The target was an IS21-like transposase C-terminal domain-containing protein from Bacteroidia.

Target sequence: MRHYADLQVGLNGCIYLGRDKHHYSVPHIHIGEKSHVIYTRNLVKIYIKGECVAVHSRGYKQGGYTLEKSHLASNTLAFRERSPQYYINRGHRVLTELGQVFECMFATANAPVETFYRGCDGLLNLQRTTDPNLFKKACETALLYQKYRYGFIDGLIKSQCRGIYEIDMNQAPQTFPSHENIRGKNHFK

Starting minibinder: GQAELERAAGEAFRAQVRAQDDVYRVERENKGKDTKRVRRTLRRLLRRFAAKRARFIALYMQLP

The two are predicted to dock like this:
Amino acid sequence: MRHYADLQVGLNGCIYLGRDKHHYSVPHIHIGEKSHVIYTRNLVKIYIKGECVAVHSRGYKQGGYTLEKSHLASNTLAFRERSPQYYINRGHRVLTELGQVFECMFATANAPVETFYRGCDGLLNLQRTTDPNLFKKACETALLYQKYRYGFIDGLIKSQCRGIYEIDMNQAPQTFPSHENIRGKNHFK
Amino acid sequence: GQAELERAAGEAFRAQVRAQDDVYRVERENKGKDTKRVRRTLRRLLRRFAAKRARFIALYMQLP
Repeated sequence: MRHYADLQVGLNGCIYLGRDKHHYSVPHIHIGEKSHVIYTRNLVKIYIKGECVAVHSRGYKQGGYTLEKSHLASNTLAFRERSPQYYINRGHRVLTELGQVFECMFATANAPVETFYRGCDGLLNLQRTTDPNLFKKACETALLYQKYRYGFIDGLIKSQCRGIYEIDMNQAPQTFPSHENIRGKNHFK
Repeated sequence: GQAELERAAGEAFRAQVRAQDDVYRVERENKGKDTKRVRRTLRRLLRRFAAKRARFIALYMQLP
């Protein structure tokens, strides 16, 4: 018999399955992402955006943790893997304009850089799952308006960058929503 | 030995959990507020959490 749950990946790289009162690790690159969990008597399978990212034997120690070492980064490289430079480099590898968005995001950050990493992961996922021309246009628009946040770029994509046509350049950029957004808010609780 | 490593990893793990709880507590207590003081506090707590997590990972990777 299969059971289902929708769970957020916590700051510690784990989902918490309330039925078991037990935590299960997910590859660290998915911290902050929403997961869909399918579990049976013996197995826990964790899916993110339709892909299975982790499989564990079901754990029953209340308050316990099942941690897969490959989900944790190596002691030195894993901690450094998520850095502003990591995202900037990865952005440039897939799309120059995304690399530039990351550069500007971190250059103008008014909060600890770690608070931006979930948004960066989201943008990398949007790049993978969005029409390349549309995603590029969204990044170009974000650079023009100096709005580098995931929510702004996702919104542009959903509105299709106003029919892929150029933004009216005669108007001043709208209010810049940098430090007033939900930066300290996450769904790890 | 290995017993000392396991104890250190356990202590580091619990320190990581406490640091994580501190972040969540401040977020909960300041829900809907985004002041300079709240941002500074969260920055400090997130840096502390990252340090505790890095120590835990370093120790855990040494275990068999």

All structures and binding effects described here were computed rather than measured.

## Phe49Leu

The Phe49Leu variant was predicted to bind far more weakly than the starting design, which remained the incumbent. Phe49, in the binder's second helix, had rested against target Leu11, and with leucine no reliable binding pose emerged. Leucine is also hydrophobic, so the ring's size or flat shape probably mattered.

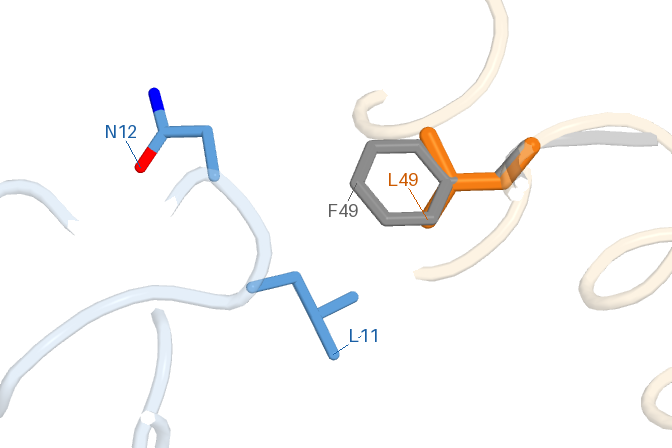
Phe49Leu near target Leu11 and Asn12, with the old side chain gray, the new one orange and target residues blue. Here and below, any dashes link polar atoms that lie close in one sampled model; the text counts only contacts that most of the models share.

## Glu27Gly and Ala50Trp

For Glu27Gly with Ala50Trp, predicted binding was higher, and this variant became the incumbent. Position 27, in the first helix, made no lasting target contact before or after. In the second helix, Ala50 had touched target Phe79, whereas Trp50 lay against target Leu11 in a shifted pose. The large indole plausibly buried more hydrophobic surface, but neither swap was tested alone.

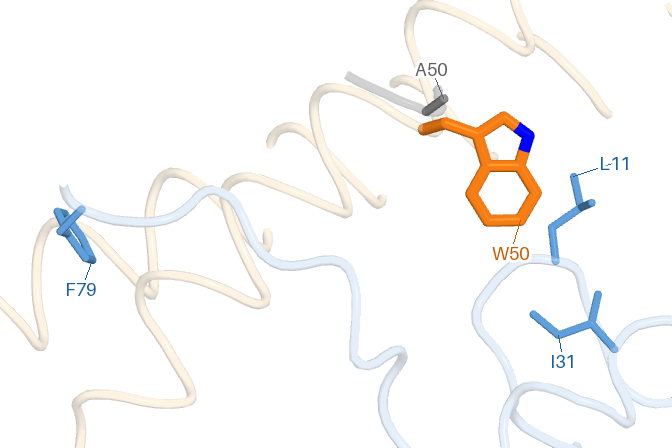
Ala50Trp with target Leu11, Ile31 and Phe79.

## Phe13Gln and Leu59Ile

With Phe13Gln and Leu59Ile applied, binding was expected to weaken sharply, and both were dropped. Phe13, in the first helix, had leaned on target Tyr65, while Leu59, in the second, had no regular target partner. The variant could not be placed with confidence. Trading an aromatic contact for a polar amide was the likelier cause, although the isoleucine may have contributed.

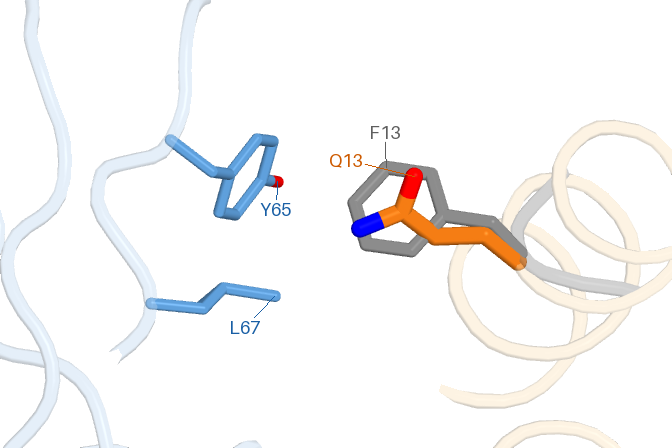
Phe13Gln near target Tyr65 and Leu67.

## Ala54Pro

Ala54Pro was evaluated next, and the prediction was strongly unfavorable. Ala54 had no persistent target contact in the incumbent, yet the variant lacked a credible pose. Proline has no backbone amide hydrogen and probably distorted the second helix, which carried much of the interface.

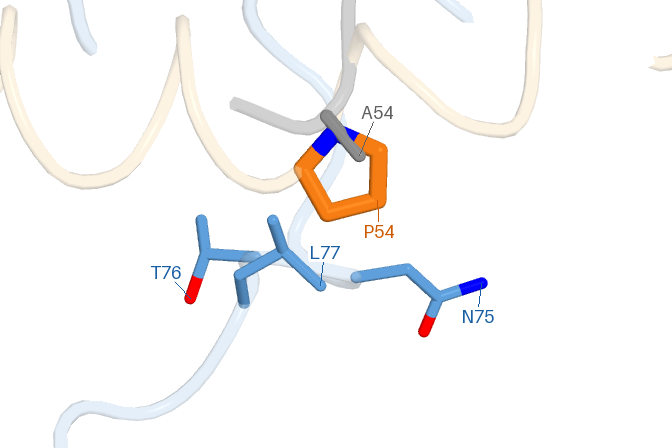
Ala54Pro near target Asn75, Thr76 and Leu77.

## Phe49Leu in a new background

The modelled outcome of Phe49Leu, now alongside Gly27 and Trp50, was a large loss. Phe49 had still been packed against target Leu11, and leucine again left the pose uncertain. The neighboring tryptophan apparently could not stand in for the missing ring.

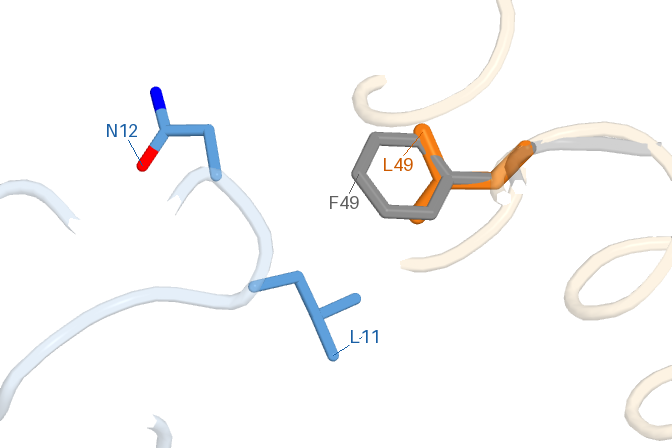
Phe49Leu in the Trp50 background, near target Leu11 and Asn12.

## Gln62Met and Pro64Gln

Against the incumbent, the variant with Gln62Met and Pro64Gln was predicted to bind much more weakly. Gln62, at the end of the second helix, had no stable target contact, and the terminal Pro64 only grazed target Lys69. No dependable pose remained, an effect that so little direct contact did not explain.

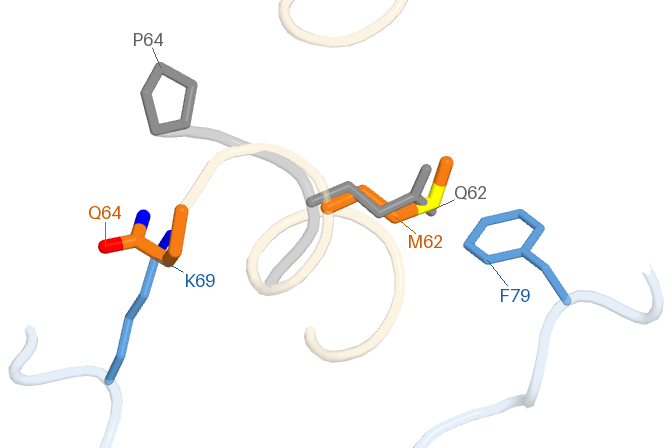
Gln62Met and Pro64Gln with target Lys69 and Phe79.

## Tyr60Trp

For Tyr60Trp, computed binding was lower, so tyrosine stayed. Late in the second helix, Tyr60 had nestled against target Leu67, Lys69 and Leu72, with its backbone hydrogen-bonded to Lys69. Tryptophan kept these contacts and added target Glu68, but in a different pose. The bulkier ring may have fitted only by displacing the binder.

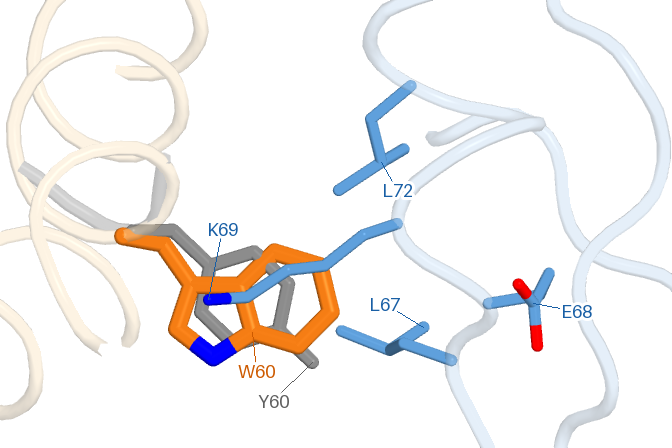
Tyr60Trp with target Leu67, Glu68, Lys69 and Leu72.

## Gly10Asp

With Gly10Asp applied, binding was expected to strengthen, and the variant took over as incumbent. Gly10, in the first helix, had offered the target no steady contact. Aspartate formed a salt bridge with target Lys61 and both hydrogen-bonded to and packed against target Tyr65, so its carboxylate appeared well matched to a positive charge beside a hydrogen-bond donor.

As the pose shifted, binder Phe13 and Val17 reached target His23, and binder Gln16 met target Asn12. These gains seemingly outweighed losses in the second helix, where Ile57 and Met61 left target Leu72 and Tyr60 lost its backbone bond to target Lys69.

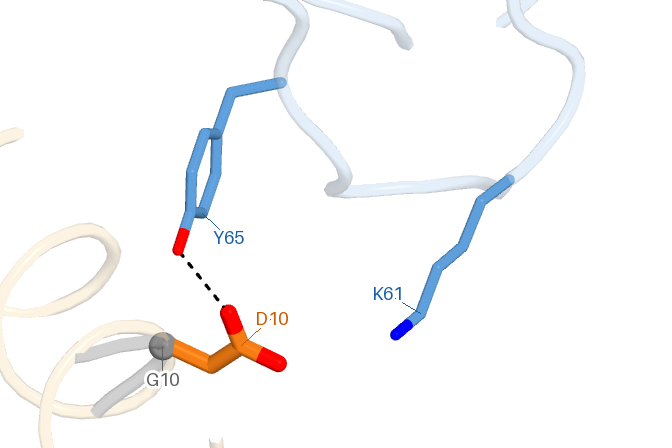
Gly10Asp with target Lys61 and Tyr65.

## Phe56Val

The computed verdict on Phe56Val was strongly unfavorable. From the second helix, Phe56 had spanned target Tyr65 and Leu67, and with valine no convincing pose was found. The short, branched side chain probably could not cover this hydrophobic patch, and it also suits helices less well.

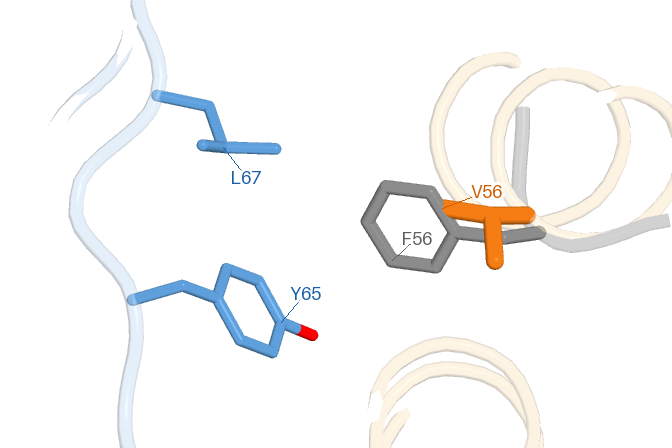
Phe56Val near target Tyr65 and Leu67.

## Asp34Glu

The predicted outcome of Asp34Glu was a loss. Asp34, in the loop between the helices, had just brushed target Ala109, while glutamate found no lasting partner. The pose moved, and binder Val17 lost target His23. With the charge unchanged, the extra length may have altered the loop, though the contacts left the cause unclear.

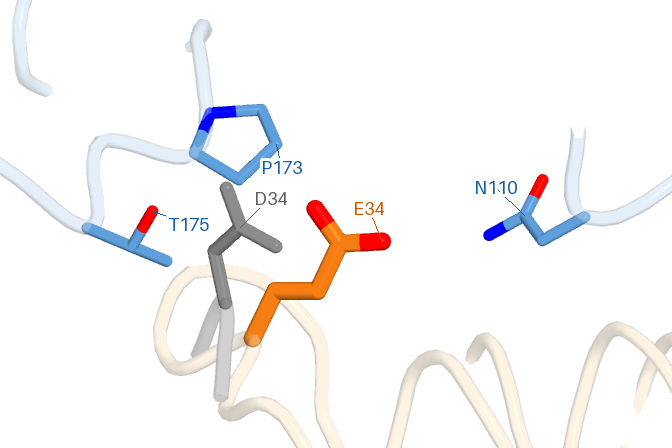
Asp34Glu with target Asn110, Pro173 and Thr175.

## Phe13Met

The Phe13Met variant was predicted to bind more weakly than the incumbent. Phe13 had by now contacted target Cys14, His23 and Tyr65, of which methionine kept only Tyr65. In the shifted pose, binder Gln20 gained a hydrogen bond to target Asn12, but binder Asp10 lost its hold on target Lys61 and Tyr65. The rigid ring therefore seemed to help position the first helix as well as provide packing.

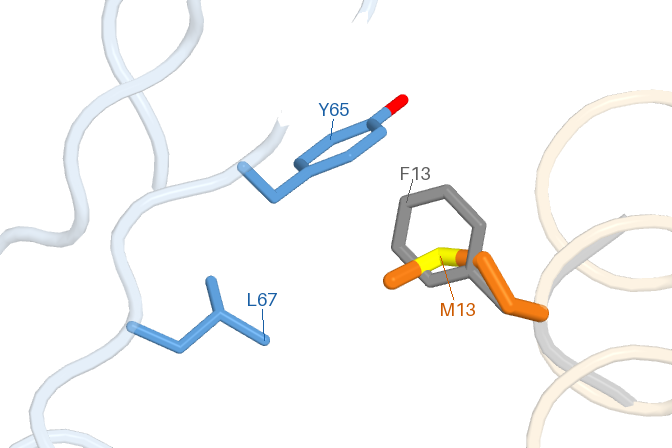
Phe13Met with target Tyr65 and Leu67.

## Arg53Asn

For Arg53Asn, modelled binding was higher, making this variant the incumbent. Arg53, in the second helix, had pressed against target Asn12 and hydrogen-bonded to its backbone, whereas asparagine made only glancing contact. However, the pose adjusted so that binder Gln16 hydrogen-bonded to Asn12 and binder Met61 regained target Leu72. Removing the long, charged side chain may have let both helices settle more closely.

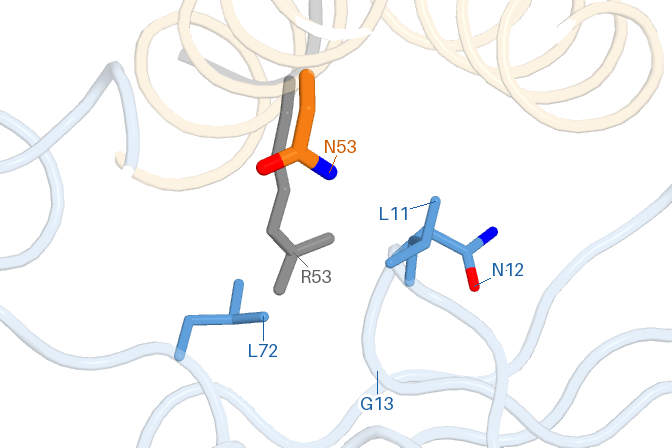
Arg53Asn with target Leu11, Asn12, Gly13 and Leu72.

## Arg28Glu and Arg39Val

With Arg28Glu and Arg39Val applied, binding was expected to weaken, and neither was kept. Position 28, in the first helix, had no consistent target contact with either residue. In the second helix, Val39 met target Asn110 and Ala111 in a shifted pose, where Arg39 had held nothing steadily. The added packing did not account for the loss, and the two swaps could not be separated.

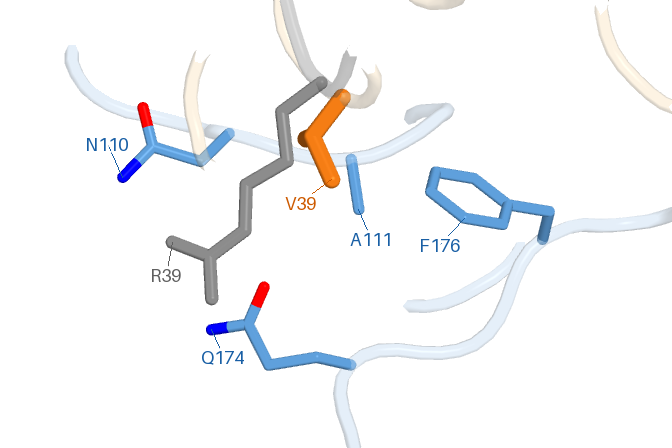
Arg39Val with target Asn110, Ala111, Gln174 and Phe176.

## Arg47Thr

For Arg47Thr the computed verdict was roughly neutral, and the incumbent stood. Arg47, in the second helix, had lain against target Glu81 and formed a salt bridge with it. Threonine gave up both as the pose shifted. The ion pair apparently contributed little overall, as is common where water competes for the charges.

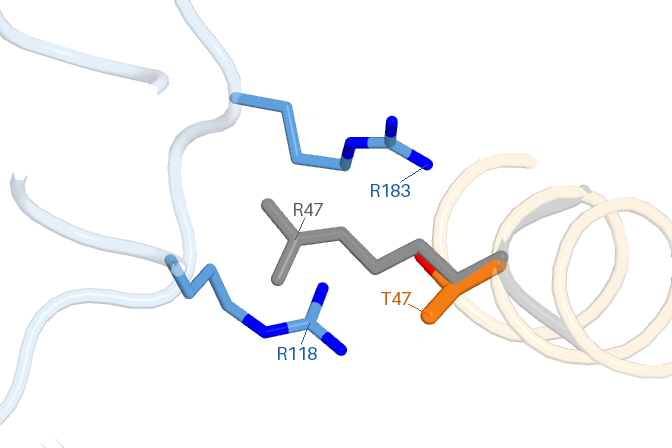
Arg47Thr with target Arg118 and Arg183.

## Gly27Leu

The predicted outcome of Gly27Leu was essentially no change, so glycine was retained. The pose moved, but neither residue engaged the target consistently. This suggested that the earlier gain from Glu27Gly and Ala50Trp had not required glycine specifically.

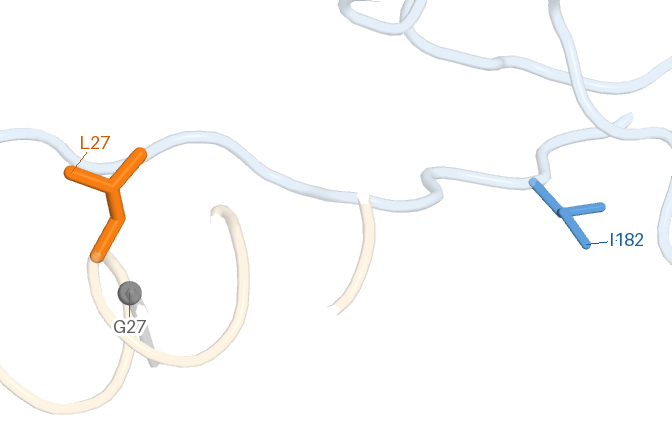
Gly27Leu with target Ile182.

## Gln20Asn and Arg47Lys

Relative to the incumbent, the variant with Gln20Asn and Arg47Lys was predicted to bind more weakly. Gln20, in the first helix, had packed against target Leu11 and Asn12 and hydrogen-bonded to the backbone of both. The shorter asparagine kept only the bond to Leu11, and binder Tyr24 lost its own bond to that backbone as the pose shifted. Lys47 did not maintain the salt bridge to target Glu81. Since Arg47Thr had shed that bridge at little cost, the reduced reach at position 20 was the likelier cause.

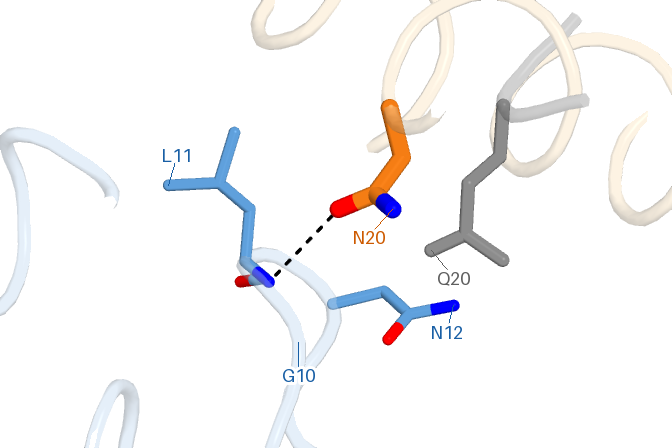
Gln20Asn with target Gly10, Leu11 and Asn12.

## Arg28Ser

For Arg28Ser, computed binding held about steady, and the incumbent stayed. The pose shifted, with neither side chain holding the target. This positive charge seemed dispensable, so the earlier loss with Arg28Glu and Arg39Val more likely arose from the added negative charge, the swap at position 39, or both.

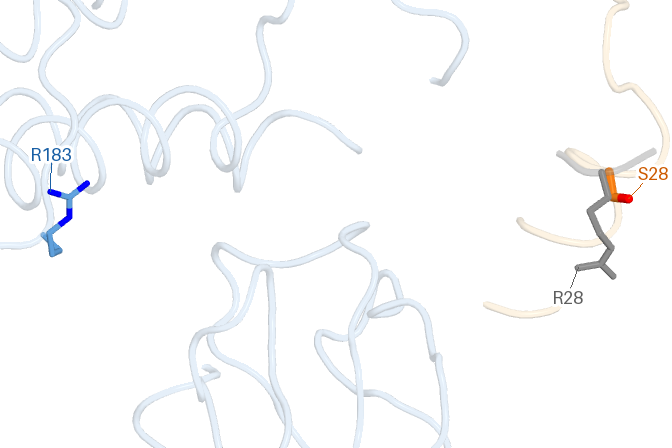
Arg28Ser with target Arg183.

## Phe49Ser and Pro64Ala

With Phe49Ser and Pro64Ala applied, binding was expected to weaken greatly. Phe49 had covered target Leu11 and Asn12, while Pro64 only skimmed target Lys69, and the variant had no trustworthy pose. Losing the ring for a small polar side chain fitted the Phe49Leu results, although a share for Pro64Ala could not be excluded.

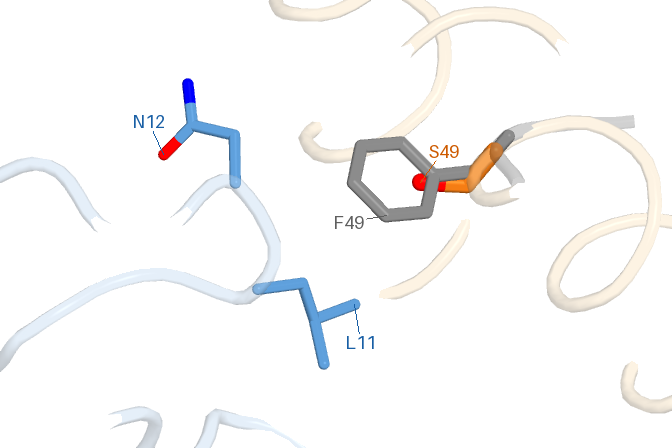
Phe49Ser near target Leu11 and Asn12.

## The resulting design

The best design overall was the Arg53Asn variant, which also carried Gly10Asp, Glu27Gly and Ala50Trp. It was predicted to bind far better than the starting design, with a confidently modelled interface.

Final sequence: GQAELERAADEAFRAQVRAQDDVYRVGRENKGKDTKRVRRTLRRLLRRFWAKNARFIALYMQLP

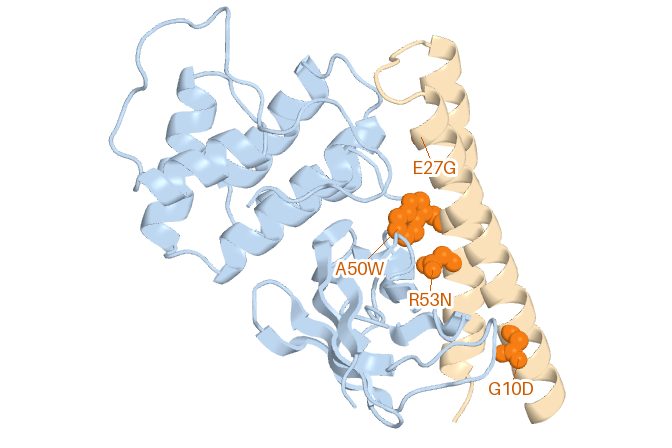
The final complex, with the target pale blue, the binder pale orange and side chains that differ from the start as orange spheres.

## What the predictions favored

The predictions favored aromatic packing supported by well-placed polar groups. Around target Leu11 and Asn12, the binder used Phe49 for packing and Gln16, Gln20 and Tyr24 for hydrogen bonds, with asparagine preferred to arginine at position 53. Around target Tyr65, the preferred residues were phenylalanine at binder positions 13 and 56 and aspartate at 10, which also paired with target Lys61. Binder Phe13 and Val17 covered target His23.

Binder Tyr60, preferred to tryptophan, worked with Phe56, Ile57 and Met61 across target Leu67, Lys69 and Leu72. Binder Trp50 ended up against target Arg80 and Arg82, partners that suit an aromatic face, though its contribution was never isolated.

Binder positions 27, 28 and 47 each tolerated a swap without predicted gain. The predictions argued against non-aromatic replacements at 13, 49 and 56, proline within the second helix and glutamate at 34. Paired swaps also suggested caution about shortening Gln20, replacing Arg39 or altering the binder's C-terminus.